Antibody design against a Cronobacter DUF1311 protein

The target is a DUF1311 domain-containing protein from Cronobacter, possibly just one domain of it.

Target sequence: MGTLNDRSQRALKNAFEAKLSEINAFDFTRWWRGTQAQKDQMISTLKKNQAAWLSYRDDYCGLVTTADQGTHAFSENMLSCILNMNSEREKALLAIQPAPAE

The site is mostly helical, taking in parts of T3 to F16, Q50 to L63 and Q69 to I82. The binder is an antibody Fv. Its residues are marked HC (heavy chain) or LC (light chain) and numbered sequentially along each chain; unmarked residues are the target's.

Starting design: VH: QVQLKESGPGLVAPSQSLSITCTVSGFSLSEAKVHWVRQPPGKGLEWLGVILALGTTLYNSALMSRVSISKDNSKSQVFLKMKSLQTDDTAMYYCARLVDINSWDPDDSDYWGQGTSVTVSS VL: QAVVTQESALTTSPGETVTLTCRSSTGAITEGDYVNWVQEKPDHLFTGLIGGTSNRFPGVPARFSGSLIGDKAALTITGAQTEDEAIYFCALEHFGIWVFGGGTKLTVL

Predicted complex (target, then binder):
């Protein structure tokens, strides 16, 4: 159980860092009237967005498992929630793209 | 700088309730988890529970019928309430901001309050 | 629930290597178990040392290291100092639920 969680957390962290690197490497002059300040704001906002999402995930999975507290099912249901949330967040991170459509 | 400070009643009669307040500074309660831990005299640490950033609580299963944690983000305060106290609830009580498996910040550290002494006696 | 067991006391000397251990009643401690180490010094001064079995927190001296040895978690102090005389607690964290061990009193003579 803990090994699956460690791999899932690492995969999510790697996906986030890869997205940050993608944005950092992107040539912002390809945006219509693009500026360095606009790119810096995208990076800053992504970092804040991820921190807020991690807090939401932990709180949500704690909420999902409320009835399980003190039972043998708690850890398994918490793990299932965390794994699913992380997997969905990795997909959501892919949707954040610096390149213009078309 | 991160700080946590507990304030409690000191002395409580058996069968009564305990209320302790943890006042925090240097961070936002809306973005952090706060734990409660106690240490009976001459003994080790016992984890009581945690309140998560958005308000969900997790408790020590052995104590969950007697312990309640809440917070007021606007006052930077976290509250521990514990009912039906007995003499073996005598302990130092701490609030703490602890790094856990779901934390992402490698530059983060644990922060403990100084603790507040609670004695349960007639 | 789980019971976490530590040596009640250990004695070492300045410059020596000492290893403190942490065992769970529910089975072997593995990399999937989040193990934390905390130091308590006089006047209830708690300092986090290690999180996630082996990750030293910022500012913690390099002589402190965490590992797994067999079925147990271990805190090793390589080259103990007199100021390392303290009580050391391990804790297992499992999805937000924490269980502390009874603590090891380390004496440095």
């Amino acid at each position: 159980m803990g090994t699956l969680n460690d791999r899932s957390q690492r995969a999510l962290k790697n996906a986030f860092e890869a997205k940050l690197s993608e944005i950092n490497a992107f040539d912002f002059t390809r945006w219509w009237r693009g500026t360095q300040a606009q790119k810096d704001q995208m990076i800053s906002t992504l970092k804040k967005n991820q921190a807020a999402w991690l807090s939401y995930r932990d709180d949500y999975c704690g909420l999902v498992t409320t009835a399980d507290q003190g039972t043998h099912a708690f850890s398994e249901n918490m793990l299932s929630c965390i794994l699913n949330m992380n997997s969905e967040r990795e997909k959501a991170l892919l949707a954040i793209q610096p390149a213009p459509a078309e | 700088q991160v700080q946590l400070k507990e304030s409690g009643p000191g002395l409580v009669a058996p069968s009564q309730s305990l209320s302790i307040t943890c006042t925090v500074s240097g961070f936002s309660l809306s973005e952090a988890k706060v734990h409660w831990v106690r240490q009976p005299p001459g003994k080790g640490l016992e984890w009581l529970g945690v309140i998560l950033a958005l308000g969900t609580t997790l408790y020590n299963s052995a104590l969950m019928s007697r312990v309640s944690i809440s917070k007021d983000n606007s006052k930077s305060q976290v509250f521990l309430k514990m009912k039906s106290l007995q003499t073996d609830d005598t302990a130092m009580y701490y609030c703490a901001r602890l790094v856990d498996i779901n934390s992402w910040d490698p530059d983060d550290s644990d922060y403990w309050g100084q603790g507040t002494s609670v004695t349960v006696s007639s | 629930q789980a019971v976490v067991t530590q040596e009640s006391a250990l004695t070492t000397s300045p410059g020596e290597t000492v290893t403190l251990t942490c065992r769970s009643s529910t089975g072997a401690i593995t990399e999937g178990d989040y193990v934390n180490w905390v130091q308590e010094k006089p006047d209830h001064l708690f300092t986090g040392l290690i999180g996630g079995t082996s990750n030293r927190f910022p500012g913690v001296p390099a002589r402190f290291s965490g590992s797994l040895i067999g079925d147990k978690a271990a805190l090793t102090i390589t080259g103990a100092q007199t100021e390392d005389e303290a009580i050391y607690f391990c804790a297992l964290e499992h999805f937000g639920i924490w269980v502390f061990g009874g603590g090891t009193k380390l004496t440095v003579l």

All structures and binding effects here are predicted by computer, not measured in a laboratory. Each variant is built on the current lead, the best design so far, and compared with it.

1. Q: Is HC W104Y predicted to favour binding or disfavour it? A: It favours it and becomes the current lead. In CDR-H3, the tryptophan lies against L12, K13, F16 and L54. Tyrosine gives up L12, keeps the rest and reaches Q50, so the smaller ring may fit this largely nonpolar patch better.

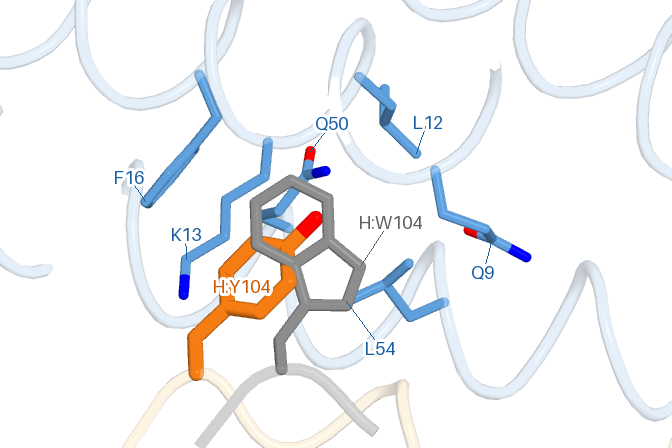
HC W104Y near K13, F16, Q50 and L54, with the old side chain gray, the new one orange and target residues blue. Dashes in these pictures mark polar contacts in a single prediction; only those that persist from model to model count as bonds in the text.

2. Q: Rank HC K33Y with HC N102Y and LC H94Y against the current lead: which is predicted to bind more strongly? A: The current lead, by far. There, HC K33 forms a salt bridge with D58, HC N102 hydrogen-bonds to R57 and D58, and LC H94 grazes S75. The variant cannot be placed reliably, so its contacts are unknown. Losing the salt bridge is one plausible cause.

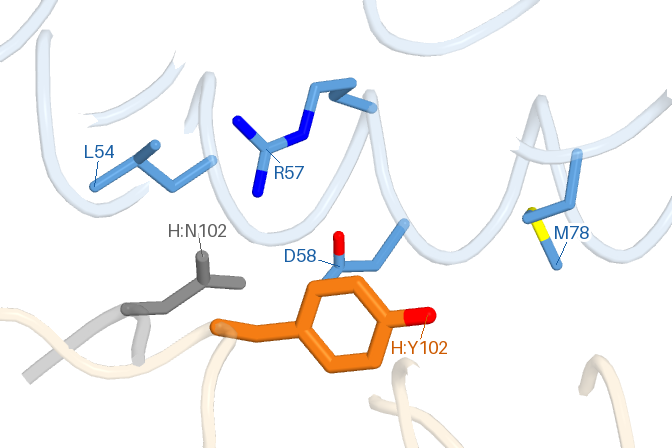
HC N102Y near L54, R57, D58 and M78, overlaid on the earlier design's pose.

3. Q: Is the variant with HC L52F, HC N102Y and LC G96F a stronger predicted binder? A: Yes, and all three carry forward. HC F52 meets D58 and D59, as leucine does. HC Y102 trades contacts with L54 and D58 for Q9, I82 and a hydrogen bond to N5. LC F96 reaches D58 and M78, where glycine has no stable contact. The rings probably fill empty space, though their shares cannot be separated here.

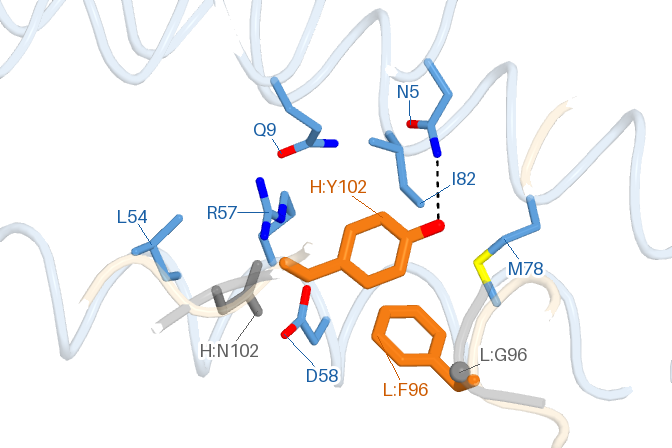
HC N102Y and LC G96F among N5, Q9, R57, D58, M78 and I82.

4. Q: Estimate whether HC F52L with HC P106D and LC E31D improves, impairs or maintains binding. A: It likely maintains it, and the current lead stays. HC D106 gains a salt bridge to K13, and LC D31 adds hydrogen bonds to T3 and N5, while HC L52 loses touch with D58. These changes may cancel, or each may matter little.

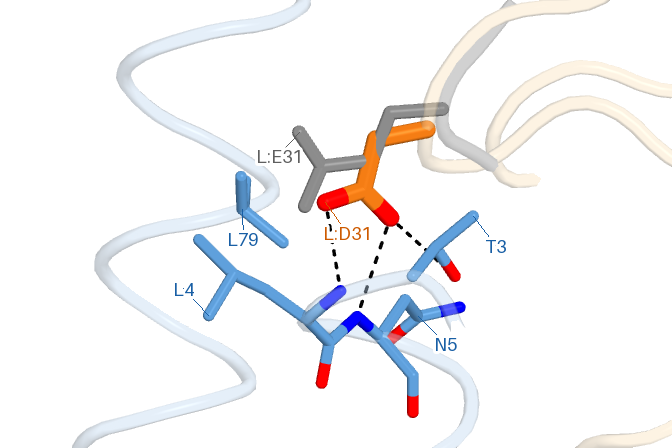
LC E31D beside T3, L4, N5 and L79.

5. Q: HC A53Y: keep or toss, on predicted binding? A: Toss; binding worsens. The CDR-H2 alanine only brushes S55 and D59. Tyrosine presses against S55 and makes a backbone hydrogen bond to D59, but HC K33 no longer nestles against D58. The bulky ring may push neighbouring loops out of position.

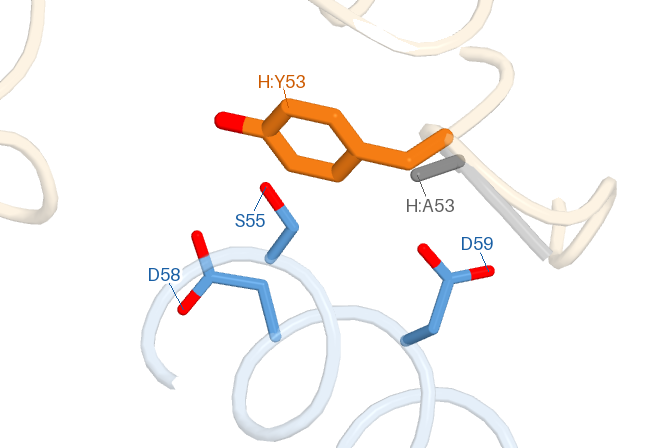
HC A53Y beside S55, D58 and D59.

6. Q: Do HC E31H, HC F52H and HC Y59L together favour predicted binding or disfavour it? A: Neither, it seems, so none is adopted. HC H31 loses the backbone hydrogen bond to S55, while HC H52 keeps its contacts and adds a bond to the D58 backbone. HC L59 still bonds to Q69 through its own backbone, which needs no particular side chain.

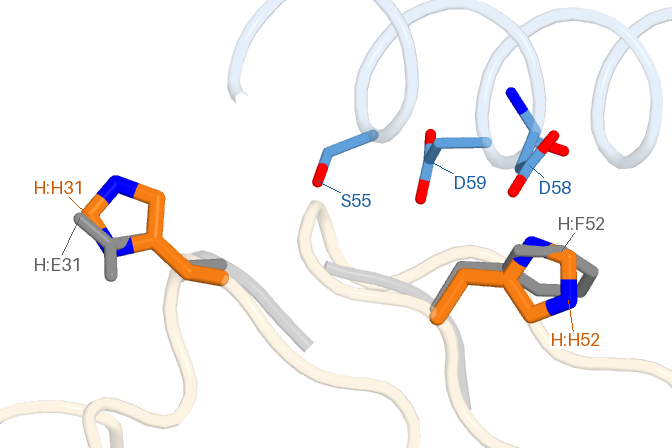
HC F52H and HC E31H near S55, D58 and D59.

7. Q: Rank HC F52Y with HC A53L and LC Y34K against the current lead: which is modelled as stronger? A: The current lead, by a wide margin. HC Y52 keeps the same partners, and HC L53 leans on S55. In CDR-L1, LC K34 exchanges hydrogen bonds to N5 and D6 for a salt bridge to D6, but sits near the like charge of R10. The HC K33 salt bridge to D58 also disappears. Either electrostatic change could contribute.

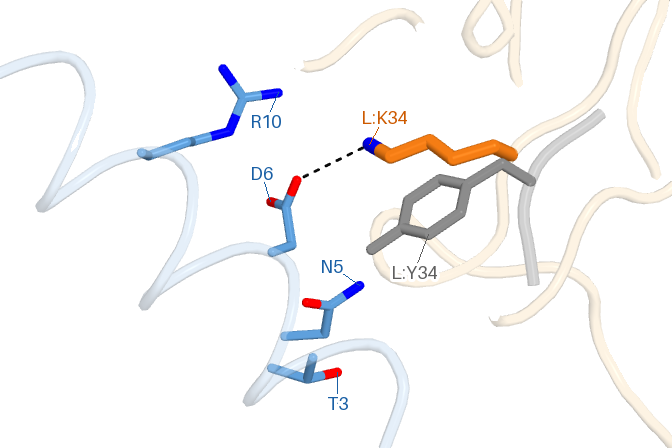
LC Y34K near T3, N5, D6 and R10.

8. Q: Is LC I97T expected to be a stronger binder? A: No, it binds about as well, and isoleucine stays. Both side chains touch F74 from CDR-L3. Threonine is also branched and retains a methyl group, which may be enough for this contact.

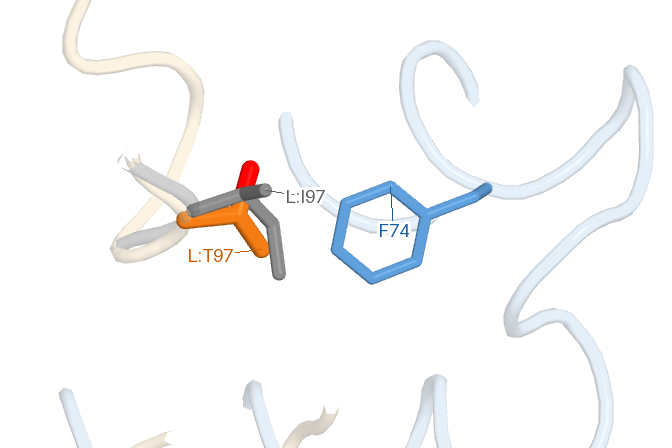
LC I97T beside F74.

9. Q: Estimate whether HC G55T improves, impairs or maintains binding. A: It likely maintains it, and glycine stays. Both residues hydrogen-bond to D59 through the backbone, so the added side chain seems to be tolerated without contributing much.

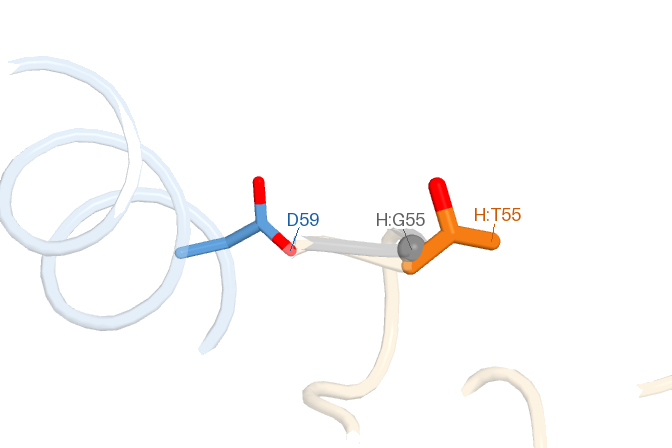
HC G55T beside D59.

10. Q: HC T56N: keep or toss, going by the prediction? A: Toss; binding weakens. Threonine bonds to D59 through both backbone and side chain, and rests against G62 and L63. Asparagine bonds to the G62 backbone instead of using its side chain on D59, and loses L63. HC Y59 also lets go of Q69. Threonine's hydroxyl and methyl appear better matched to an acid with a nonpolar neighbour.

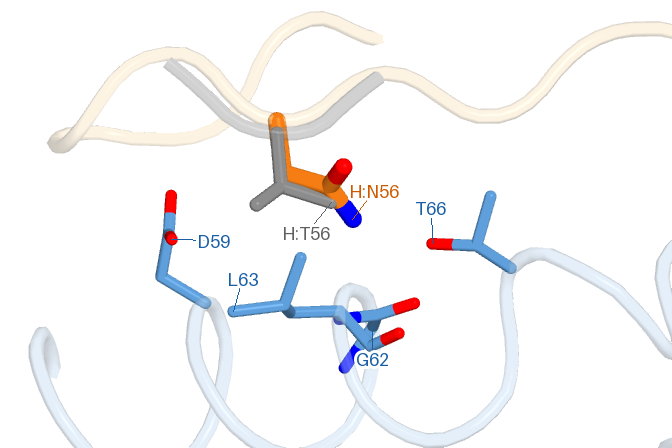
HC T56N near D59, G62, L63 and T66.

11. Q: Are HC L58A, LC F95L and LC F96M together predicted to favour binding or disfavour it? A: They disfavour it and are dropped. HC A58 loses F74 and scarcely reaches Q69. LC L95 loses F74 and I82, while LC M96 keeps D58 and M78. Thinner coverage of the hydrophobic patch is a likely cause, though no one mutation can be blamed.

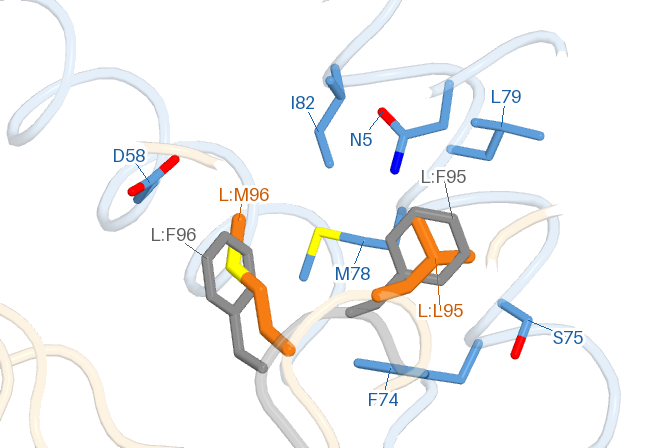
LC F95L and LC F96M near D58, F74, M78, L79 and I82.

12. Q: Rank HC Y102N against the current lead: which has the stronger computed binding? A: The current lead. Asparagine keeps the backbone bond to R57 and hydrogen-bonds to Q9, but loses N5 and I82, and LC Y34 parts from D6. This lone reversal supports a role for the ring in variant 3, probably through spanning the gap between helices.

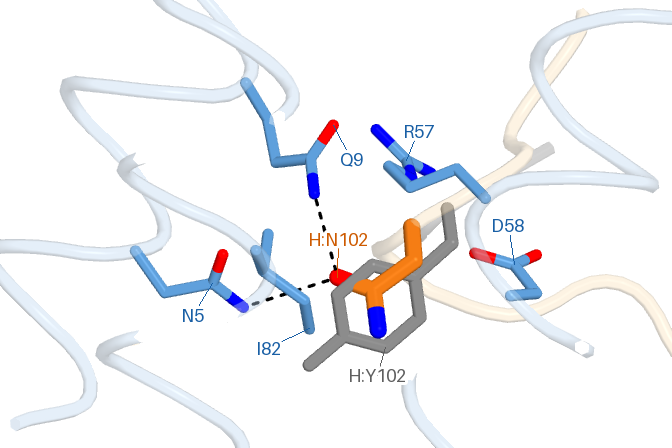
HC Y102N among N5, Q9, R57, D58 and I82.

13. Q: Is the variant with HC L54H, HC Y104I and LC F96V a stronger predicted binder? A: No, it is much weaker and is discarded. In the current lead, HC L54 touches Y56 and D59, HC Y104 lies along K13, F16, E17 and L54, and LC F96 covers D58 and M78. No dependable bound structure emerges for the variant. Removing two aromatic rings may leave too little to hold it.

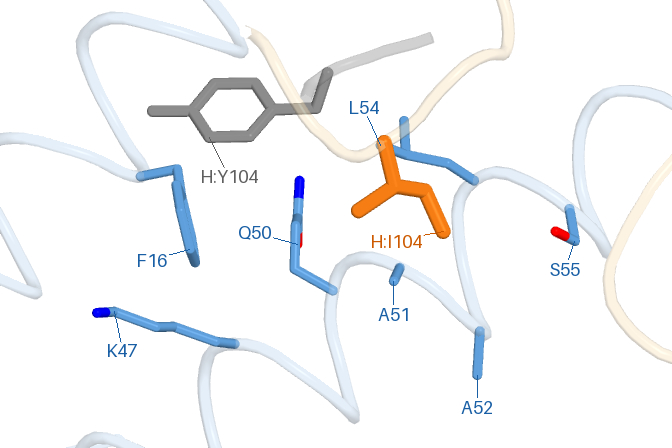
HC Y104I near F16, Q50, L54 and S55, overlaid on the earlier design's pose.

14. Q: Estimate whether HC A53V with HC Y102W and HC P106D improves, impairs or maintains binding. A: It likely improves it, and this becomes the current lead. HC V53 firms up alanine's glancing contact with S55. HC W102 loses the hydrogen bond to N5 but lies against N5, Q9 and I82, still bonding to R57 by its backbone. HC D106 only skims K13. A snugger fit may explain the gain, which belongs to the set as a whole.

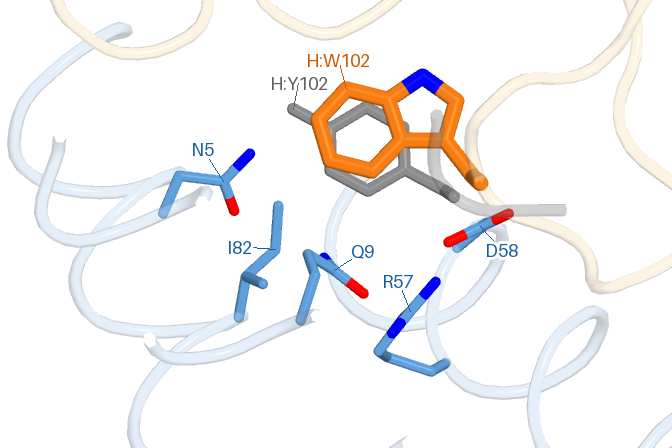
HC Y102W among N5, Q9, R57, D58 and I82.

15. Q: LC F96V: keep or toss, on modelled binding? A: Toss; binding worsens sharply. Phenylalanine touches D58, M78 and I82, whereas valine makes no lasting contact. HC W102 also loses Q9, and HC Y104 loses Q50. The long reach of the ring seems to fill a central space and may help seat CDR-H3.

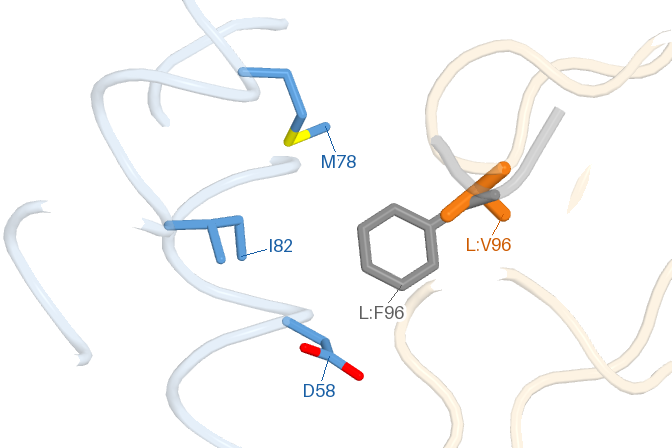
LC F96V near D58, M78 and I82.

16. Q: Do HC L58R, HC D100L and LC Y34F together favour predicted binding or disfavour it? A: They strongly disfavour it and are dropped. HC R58 leaves F74 and bonds to G62 and T65, while HC T56 loses hydrogen bonds to D59. LC F34 lacks the hydroxyl to bond with N5 and D6. HC L100 removes a like charge near D58, but any benefit is apparently outweighed.

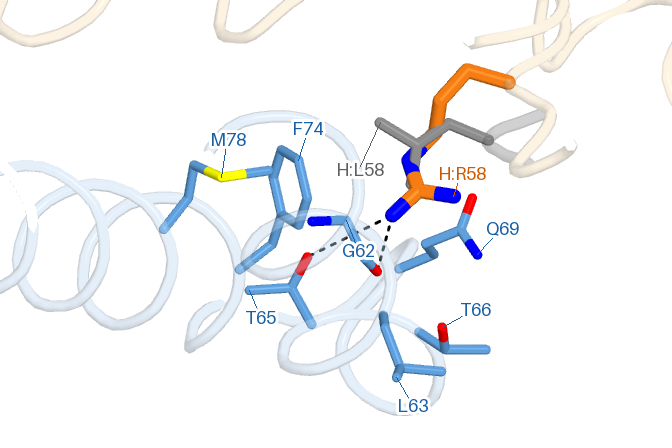
HC L58R near G62, T65, Q69 and F74.

17. Q: Rank HC F52I with HC V53I and LC Y34G against the current lead: which is predicted to bind more strongly? A: The current lead, by far. The isoleucines keep the existing contacts with D58, D59 and S55. LC G34 abandons N5 and D6, and LC E31 now sits near the like charge of D6. Losing the tyrosine is the most visible suspect, but it is not tested alone.

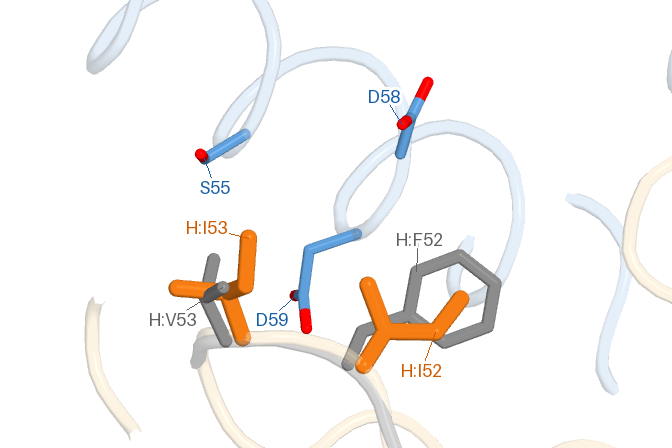
HC F52I and HC V53I beside S55, D58 and D59.

18. Q: Is the variant with HC L54Y, LC T30S and LC I97L expected to bind more strongly? A: No, about as well, so the current lead stays. HC Y54 adds S55 and Y56 while keeping the backbone bond to D59. LC S30 still just grazes T3, and LC L97 still meets F74. The added contacts bring no evident gain.

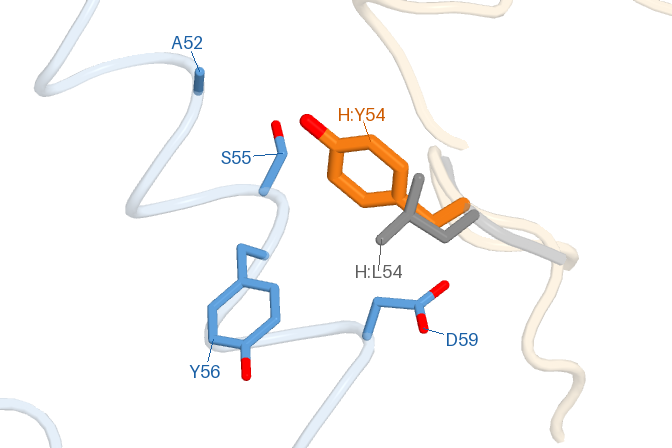
HC L54Y near A52, S55, Y56 and D59.

The best design overall is variant 14, predicted to bind far better than the start, with a confidently modelled interface. It carries HC L52F, HC A53V, HC N102W, HC W104Y, HC P106D and LC G96F.

Final design: VH: QVQLKESGPGLVAPSQSLSITCTVSGFSLSEAKVHWVRQPPGKGLEWLGVIFVLGTTLYNSALMSRVSISKDNSKSQVFLKMKSLQTDDTAMYYCARLVDIWSYDDDDSDYWGQGTSVTVSS VL: QAVVTQESALTTSPGETVTLTCRSSTGAITEGDYVNWVQEKPDHLFTGLIGGTSNRFPGVPARFSGSLIGDKAALTITGAQTEDEAIYFCALEHFFIWVFGGGTKLTVL

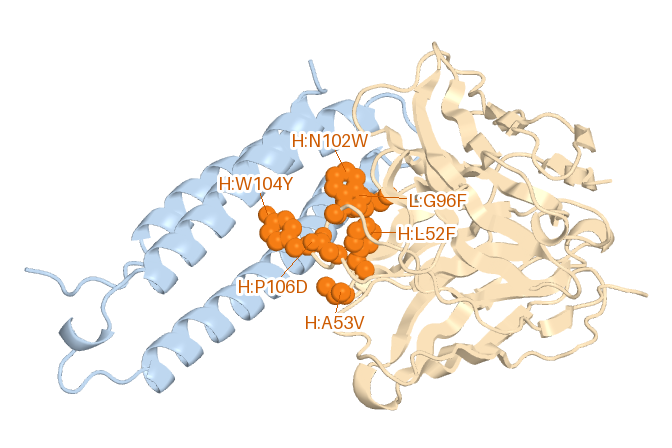
The final complex, with the target pale blue, the binder pale orange and side chains that differ from the start as orange spheres.

For this target, the predictions favour aromatic side chains across the helices: LC F96 against M78 and I82, tryptophan or tyrosine at HC 102 between N5, Q9 and I82, and HC Y104 beside F16 and L54. Each position has support from a single mutation. LC F95 and HC L58 cover the patch around F74, though they are changed only in combinations.

The polar contacts to preserve are HC T56 and the CDR-H2 backbone with D59, and probably HC K33 with D58 and LC Y34 with N5 and D6. Every variant replacing either of those last two is predicted to be far weaker, always alongside other mutations. HC 55 and LC 97 tolerate modest changes, and HC 53 appears to suit a compact residue such as valine. The predictions argue against tyrosine at HC 53, asparagine at HC 56 or HC 102, and a short side chain at LC 96.